Side-chain substitutions at the interface between a minibinder and a LysR family transcriptional regulator

The starting design was a 63-residue minibinder that lay against a strand and a helical face of its target, a LysR family transcriptional regulator. All structures, and all judgements of whether binding rose, fell or held steady, were computed rather than measured.

Target sequence: MEEPSSEKLEDNSNIEKLKSKISFGIKFWLEFQDKGRKNILGSGWANLLERIDETNDNKPKSLTKAAKECGYSYKYAWNILNKIKKRSGKSPIETNKGGPGGGGWVKLNDWGEYLLKTYKNLQTELEEIEEKLEKSLKID

Starting design: VKIVISPDDSRIEVEAPIRPGAREDFKVVVDAAEVVEPLRRAGITPQEIADRLARLLEAAANQ

The binder's third strand paired with the target through backbone hydrogen bonds to target Lys27, Trp29, Glu31 and Gln33. Its second helix rested along the helical face from target Tyr114 to Ile129. At one end, binder Ile18 met target Trp111 and Tyr114; at the other, binder Val35, Pro38 and Leu39 gathered around target Leu133. Each variant was built on, and compared with, the best design so far, termed the baseline.

1. Predicted binding by the P38Q+L53A variant trailed far behind that of the baseline. Binder Pro38, in the first helix, had touched target Leu133, while Leu53, in the second, had rested against target Leu122, Glu125 and Leu126. The variant could not be placed reliably on the target. Loss of nonpolar packing was a plausible cause, though either substitution could have been responsible.

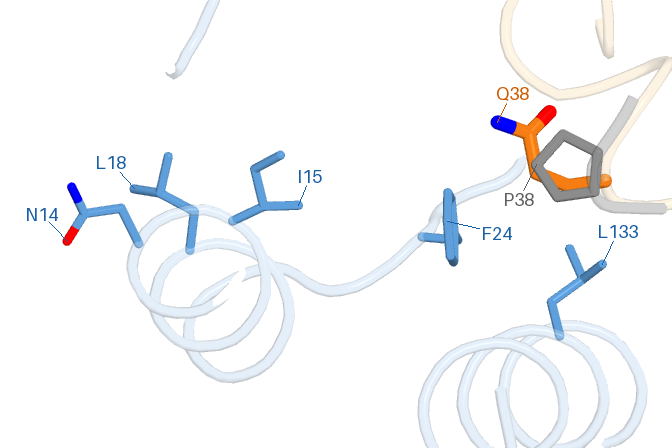
P38Q is shown near target Phe24 and Leu133, with the old side chain in gray, the new one in orange and target residues in blue. Here and below, any dashes link polar atoms that lie close in one sampled model; the text follows the consensus of the predictions, so the two can differ.

2. F26Y+V29L was a large predicted setback. On the binder's pairing strand, Phe26 had contacted target Phe32 and Thr118, and Val29 had lain against target Trp29 and Glu31. An added hydroxyl or a longer aliphatic side chain may have fitted poorly, but no dependable model of the complex emerged to distinguish these possibilities.

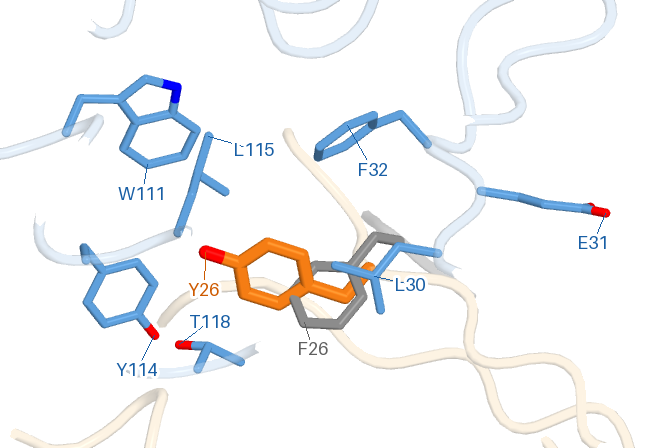
F26Y is overlaid on the earlier design's pose, among target Phe32, Tyr114, Leu115 and Thr118.

3. In essence, K27R+I44N pushed computed binding sharply downward. Binder Lys27 had lain beside target Glu31 and Gln33, and the loop residue Ile44 against target Ile129 and Lys132. The variant's position on the target was uncertain. Arginine preserved the charge, whereas asparagine made a hydrophobic contact polar, so I44N was the likelier cause on chemical grounds alone.

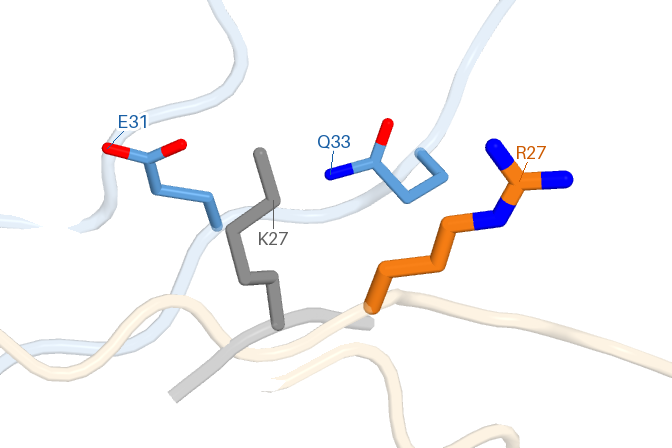
K27R is overlaid on the earlier design's pose, beside target Glu31 and Gln33.

4. In terms of modelled binding, P38L+L39E was a long step backward from the baseline. Both original residues, in the binder's first helix, had leaned on target Leu133, and no convincing arrangement was found without them. Glutamate may have been costly beside a nonpolar patch, and replacing proline may have altered the local backbone.

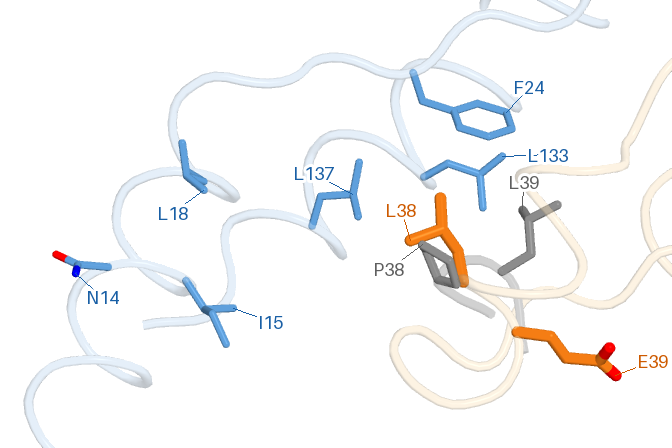
P38L+L39E is shown with target Phe24, Leu133 and Leu137.

5. Relative to the baseline, E34R+I44V was predicted to make the design a poorer binder. In a binder loop, Arg34 brought positive charge close to target Lys27. Binder Val44 still reached target Ile129 and Lys132, though with a smaller side chain. Repulsion, reduced nonpolar surface or both could have accounted for the decline.

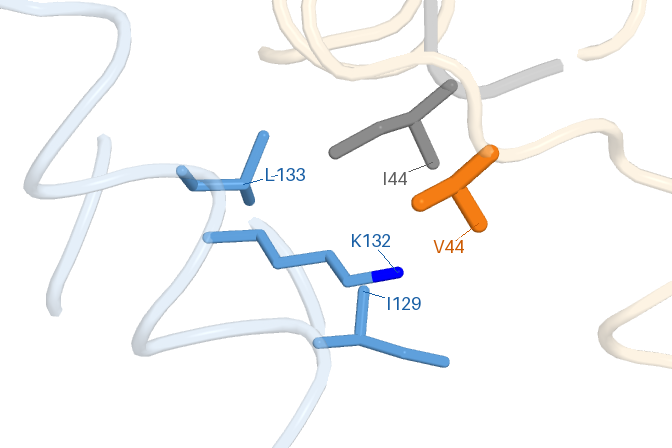
I44V is shown with target Ile129, Lys132 and Leu133.

6. Computed binding by the R19L+A61L variant resembled that of the baseline. Binder Leu19, in a loop, settled against target Tyr114, which arginine had only grazed, while Leu61 on the binder's second helix found no lasting partner. Binder Ile18 also lost contact with target Trp111, perhaps offsetting any gain. The starting design remained the baseline.

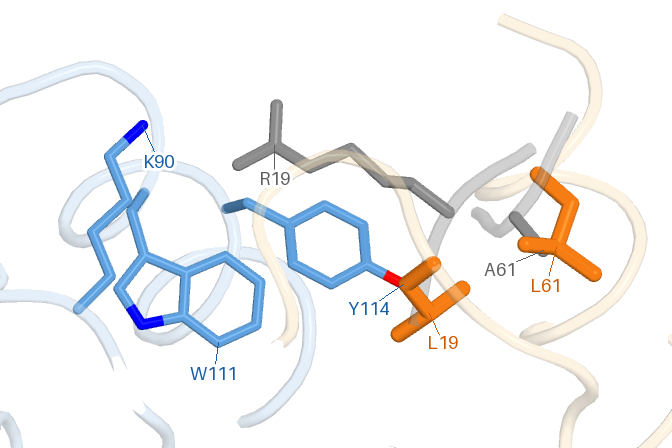
R19L+A61L is shown with target Lys90, Trp111 and Tyr114.

7. D25T was a predicted improvement. On the binder's pairing strand, Thr25 kept the backbone hydrogen bond to target Gln33 but no longer packed against it, and neighbouring binder Glu24 gained contact with target Phe32. Threonine is β-branched and suits strands better than aspartate does, so it may have steadied this end of the pairing. The variant became the baseline.

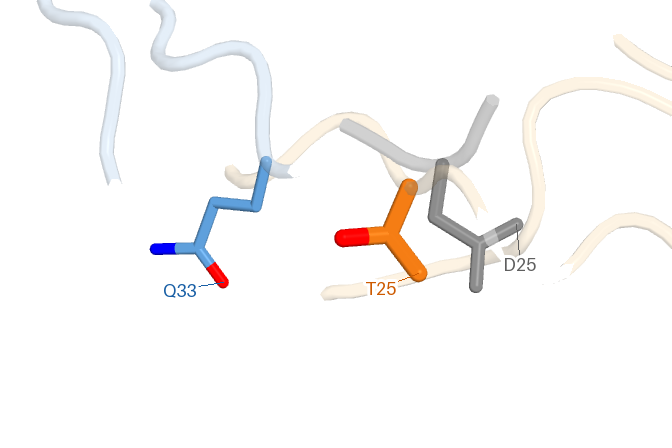
D25T is shown beside target Gln33.

8. Overall, R11M+L39V pushed expected binding downward. Position 11, on the binder's second strand, only brushed target Trp29 with either side chain. Binder Val39 still touched target Leu133, which binder Ile44 now reached as well. The contacts offered no clear explanation for the loss.

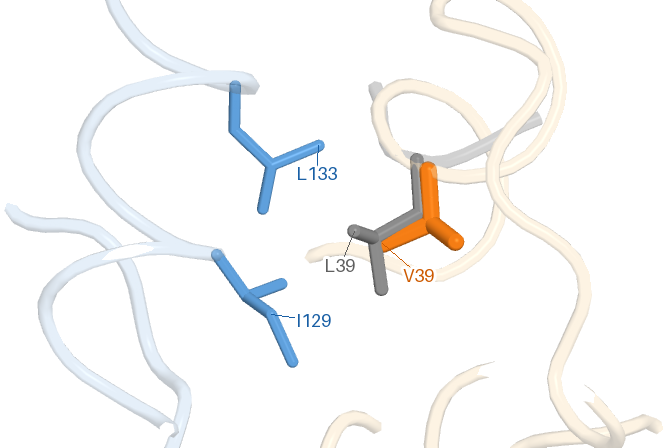
L39V is shown with target Ile129 and Leu133.

9. In terms of predicted binding, I44T+R52L was a major step backward from the baseline. Binder Thr44 exchanged packing against target Ile129 and Lys132 for a hydrogen bond to that lysine. On the binder's second helix, Leu52 still touched target Glu125 but could not reproduce arginine's salt bridge. Binder Leu56 and Ala60 also lost contacts, suggesting that the helix sat less snugly.

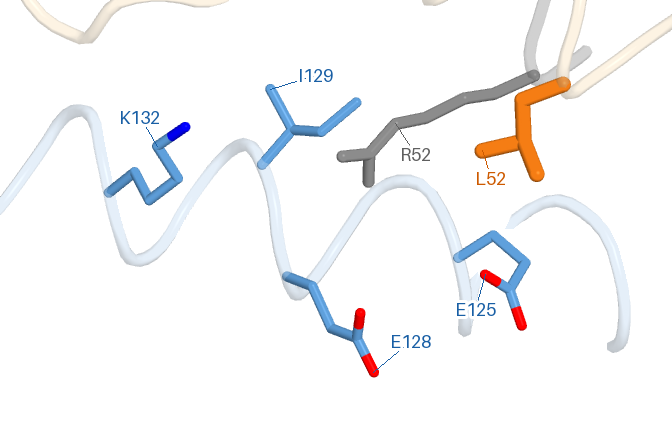
R52L is shown with target Glu125, Glu128, Ile129 and Lys132.

10. Relative to the baseline, I44V+L57I gave a much poorer binder in the predictions. Binder Val44 retained target Lys132 but lost Ile129, and Ile57, on the binder's second helix, scarcely reached target Leu122, where leucine had packed. Both substitutions conserved hydrophobicity, which suggested that length and branching mattered at one or both sites.

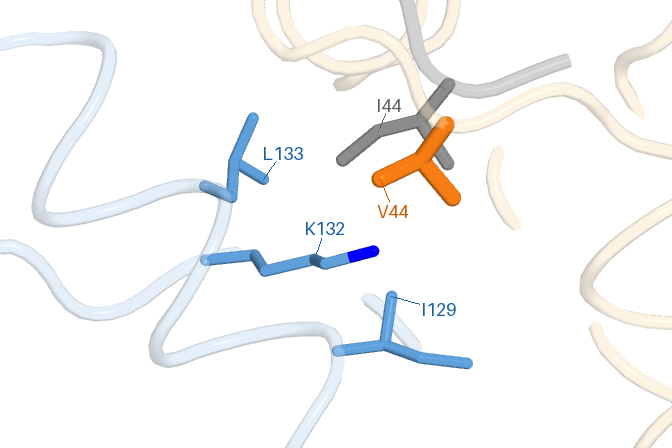
I44V is shown beside target Ile129, Lys132 and Leu133.

11. Modelled binding by the R11W+F26E variant fell far below that of the baseline. Binder Trp11 gained packing against target Trp29. However, binder Phe26 had occupied a hydrophobic pocket formed by target Phe32, Trp111, Tyr114 and Leu115, and glutamate retained only the tyrosine, to which it hydrogen-bonded. Binder Ile18 also lost its backbone hydrogen bond to that tyrosine. Placing a charge at this pocket probably outweighed the new tryptophan contact.

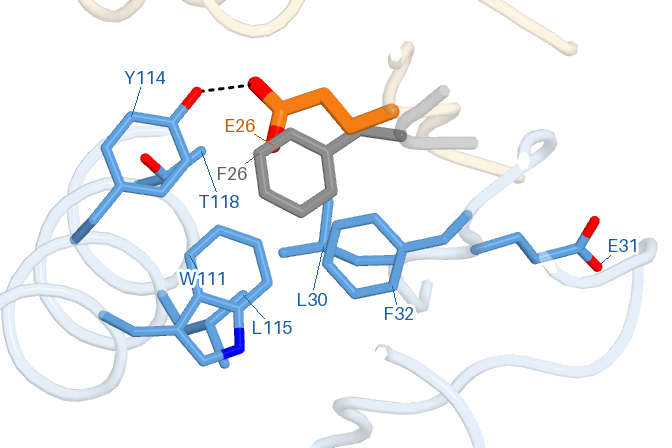
F26E is shown among target Phe32, Trp111, Tyr114 and Leu115.

12. I49E was computed to be a severe setback. Ile49, on the binder's second helix, had rested on target Ile129. Glutamate kept that contact and also reached target Leu126 and Glu125, but this put its carboxylate beside nonpolar side chains and another negative charge. The wider contact apparently could not compensate for the mismatched chemistry.

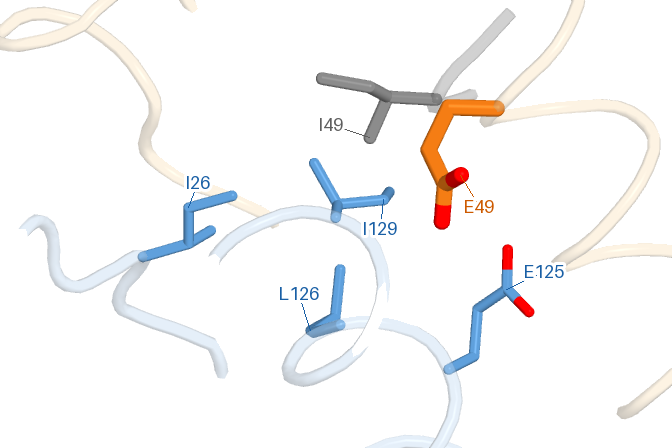
I49E is shown with target Glu125, Leu126 and Ile129.

13. In essence, F26L+E34D pushed predicted binding upward. Binder Leu26 stayed against target Phe32, Tyr114 and Leu115 while giving up Trp111, and binder Asp34 kept the salt bridge to target Lys27 that glutamate made in the baseline. Leucine may have fitted the pocket more comfortably, but the contacts did not establish which substitution helped. Both were carried forward with D25T.

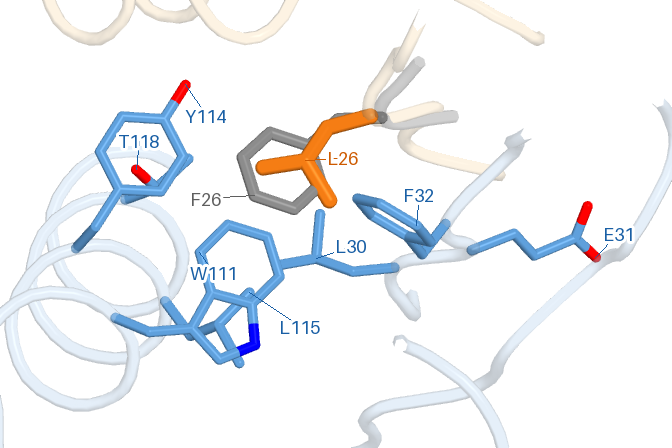
F26L is shown among target Phe32, Trp111, Tyr114 and Leu115.

14. In terms of computed binding, R52H+L53A was a large step backward from the baseline. Binder His52 offered target Glu125 a hydrogen bond in place of a salt bridge. Binder Ala53 hardly reached target Leu122, whereas leucine had spanned target Leu122, Glu125 and Leu126. The second helix thus lost both a charge pair and central packing, and either loss could have been costly.

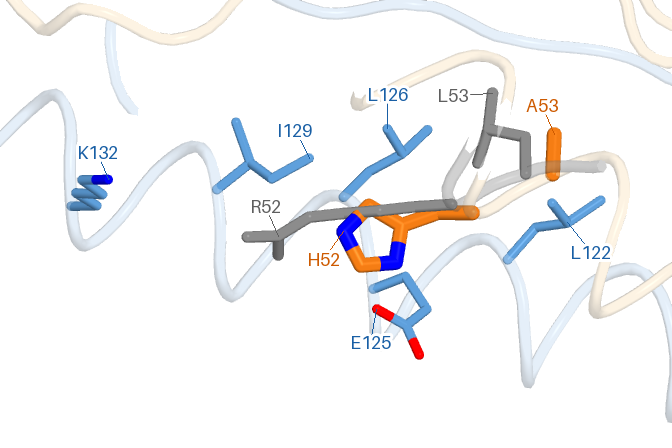
R52H+L53A is shown with target Leu122, Glu125, Leu126 and Ile129.

15. Relative to the baseline, T25R+K27E was expected to give a roughly equivalent binder. Both strand positions kept their backbone hydrogen bonds to the target. Binder Glu27 formed a salt bridge with target Arg37 but also lay near the like charge of target Glu31, so attraction and repulsion may have cancelled. Neither substitution was retained.

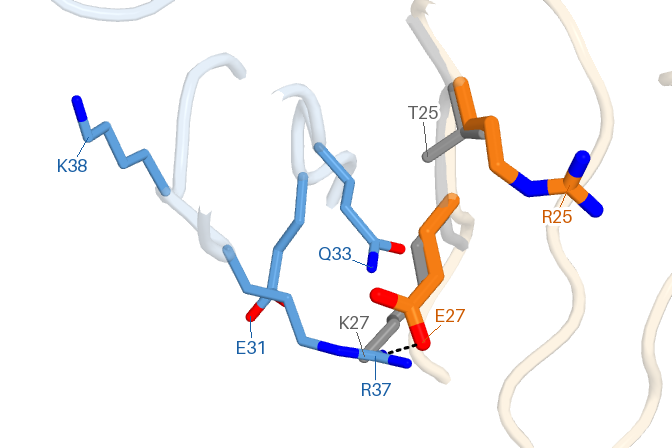
T25R+K27E is shown with target Glu31, Gln33, Arg37 and Lys38.

16. Predicted binding by the L26R+A60V variant trailed that of the baseline by a wide margin. Binder Leu26 had nestled among target Phe32, Tyr114 and Leu115, while Ala60, on the binder's second helix, had lain against target Tyr114 and Thr118. No trustworthy complex was obtained. A charge in the hydrophobic pocket and crowding by valine were both plausible causes.

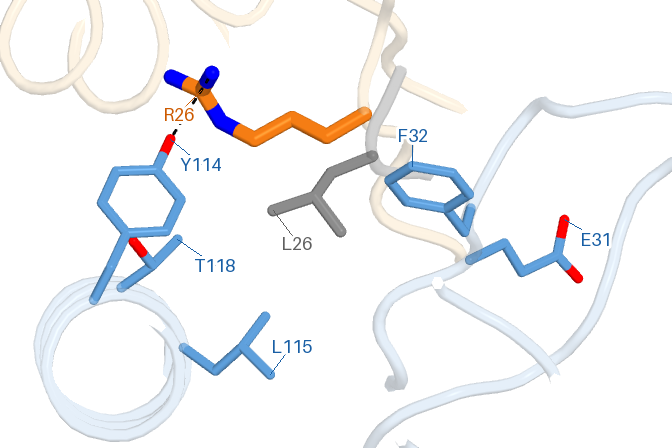
L26R is shown with target Phe32, Tyr114, Leu115 and Thr118.

17. K27R+L56V was an improvement in modelled binding. Binder Arg27 formed a salt bridge with target Glu31 and lay against target Arg37 despite their like charges. On the binder's second helix, Val56 kept target Asn121 and Leu122 but released Glu125. New salt bridges joined binder Glu48 to target Lys132 and binder Arg52 to target Glu128, although that between binder Asp34 and target Lys27 was lost. Better charge pairing may have helped, but neither substitution was isolated, and both entered the baseline. The result also pointed further toward I44N as the liability in variant 3.

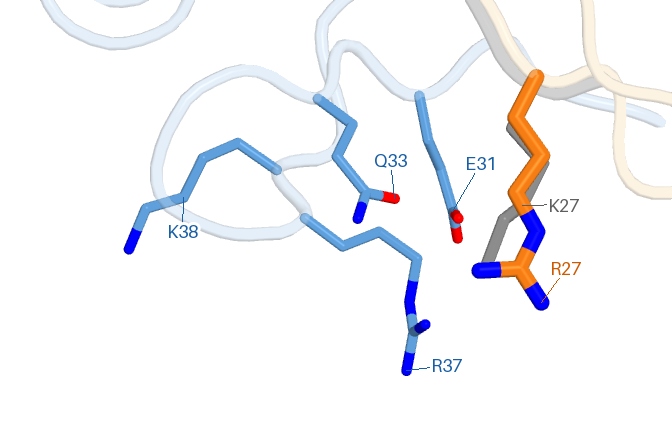
K27R is shown with target Glu31, Gln33, Arg37 and Lys38.

18. Overall, D31Y+V56W pushed computed binding downward. Tyr31, on the binder's pairing strand, preserved the backbone hydrogen bond to target Lys27. Binder Trp56 touched target Asn121 and hydrogen-bonded to target Glu125 but left Leu122, while binder Val35 and Pro38 lost target Phe24. The bulkier side chains may have shifted the binder's seating, with gains elsewhere insufficient to compensate.

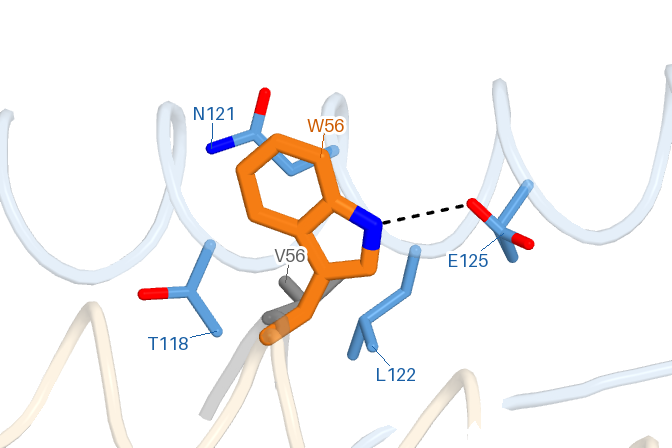
V56W is shown with target Asn121, Leu122 and Glu125.

19. In terms of expected binding, I18A+A60R was a substantial step backward, falling far short of the baseline. Binder Ala18 kept its backbone hydrogen bond to target Tyr114 but lost isoleucine's packing against that ring and target Trp111. Binder Arg60 added contact with target Lys117 and a hydrogen bond to target Thr118, yet binder Leu26 withdrew from target Phe32 and Leu115. The pair appeared to loosen the hydrophobic cluster at this end of the interface.

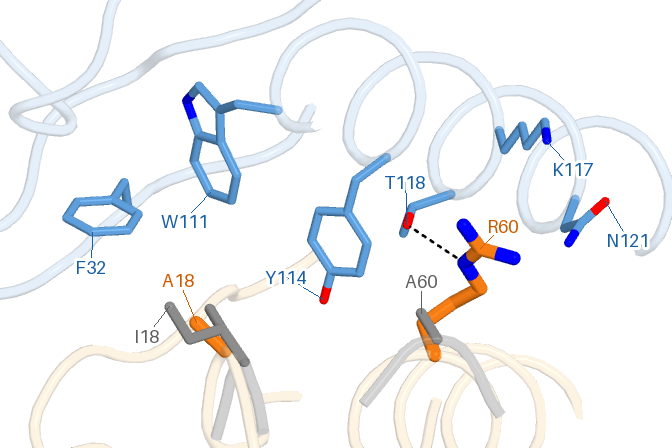
I18A+A60R is shown with target Trp111, Tyr114, Lys117 and Thr118.

The best design overall was variant 17, which carried D25T+F26L+K27R+E34D+L56V. It was predicted to bind far better than the starting design, and its interface was modelled with confidence.

Final design: VKIVISPDDSRIEVEAPIRPGARETLRVVVDAADVVEPLRRAGITPQEIADRLARVLEAAANQ

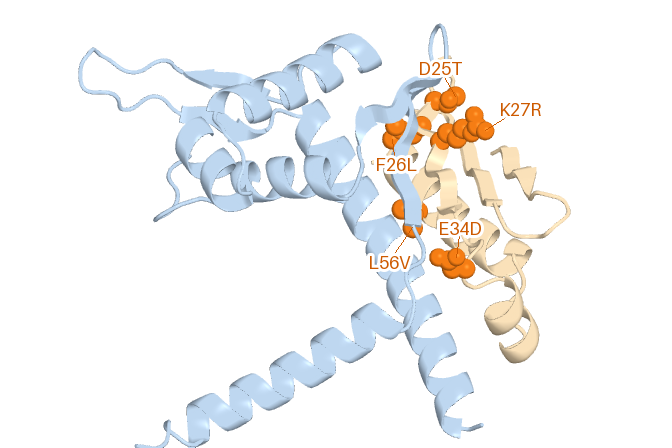
The whole final complex is shown with the target in pale blue, the binder in pale orange and the side chains that differ from the start as orange spheres.

Taken together, the predictions favoured a binder that paired a strand with target Lys27 to Gln33 and covered the adjoining helical face with closely fitted hydrophobic side chains. On the binder's strand, they preferred threonine to aspartate at position 25, the only gain traced to a single substitution. They also favoured a nonpolar residue at binder position 26, facing target Phe32, Tyr114 and Leu115. The best design had leucine there, with arginine at position 27 to pair with target Glu31, and it kept an acidic residue at loop position 34.

Along the helical face, the favoured designs kept binder Ile18 against target Trp111 and Tyr114, binder Leu53 and Leu57 against target Leu122, and binder Ile44 and Ile49 against target Ile129. Binder Pro38 and Leu39 covered the patch around target Phe24 and Leu133, and binder Arg52 met target Glu125 and Glu128. Compact side chains sufficed at binder positions 56 and 60.

The predictions disfavoured glutamate at binder position 49. They also went against variants with a charge at binder position 26 or 39, a shortened side chain at 18, 39, 44 or 53, no arginine at 52, or added bulk at 56 or 60, although these cautions rested on paired substitutions. In general, they favoured preserving the hydrophobic fit and arranging complementary charges around its edge.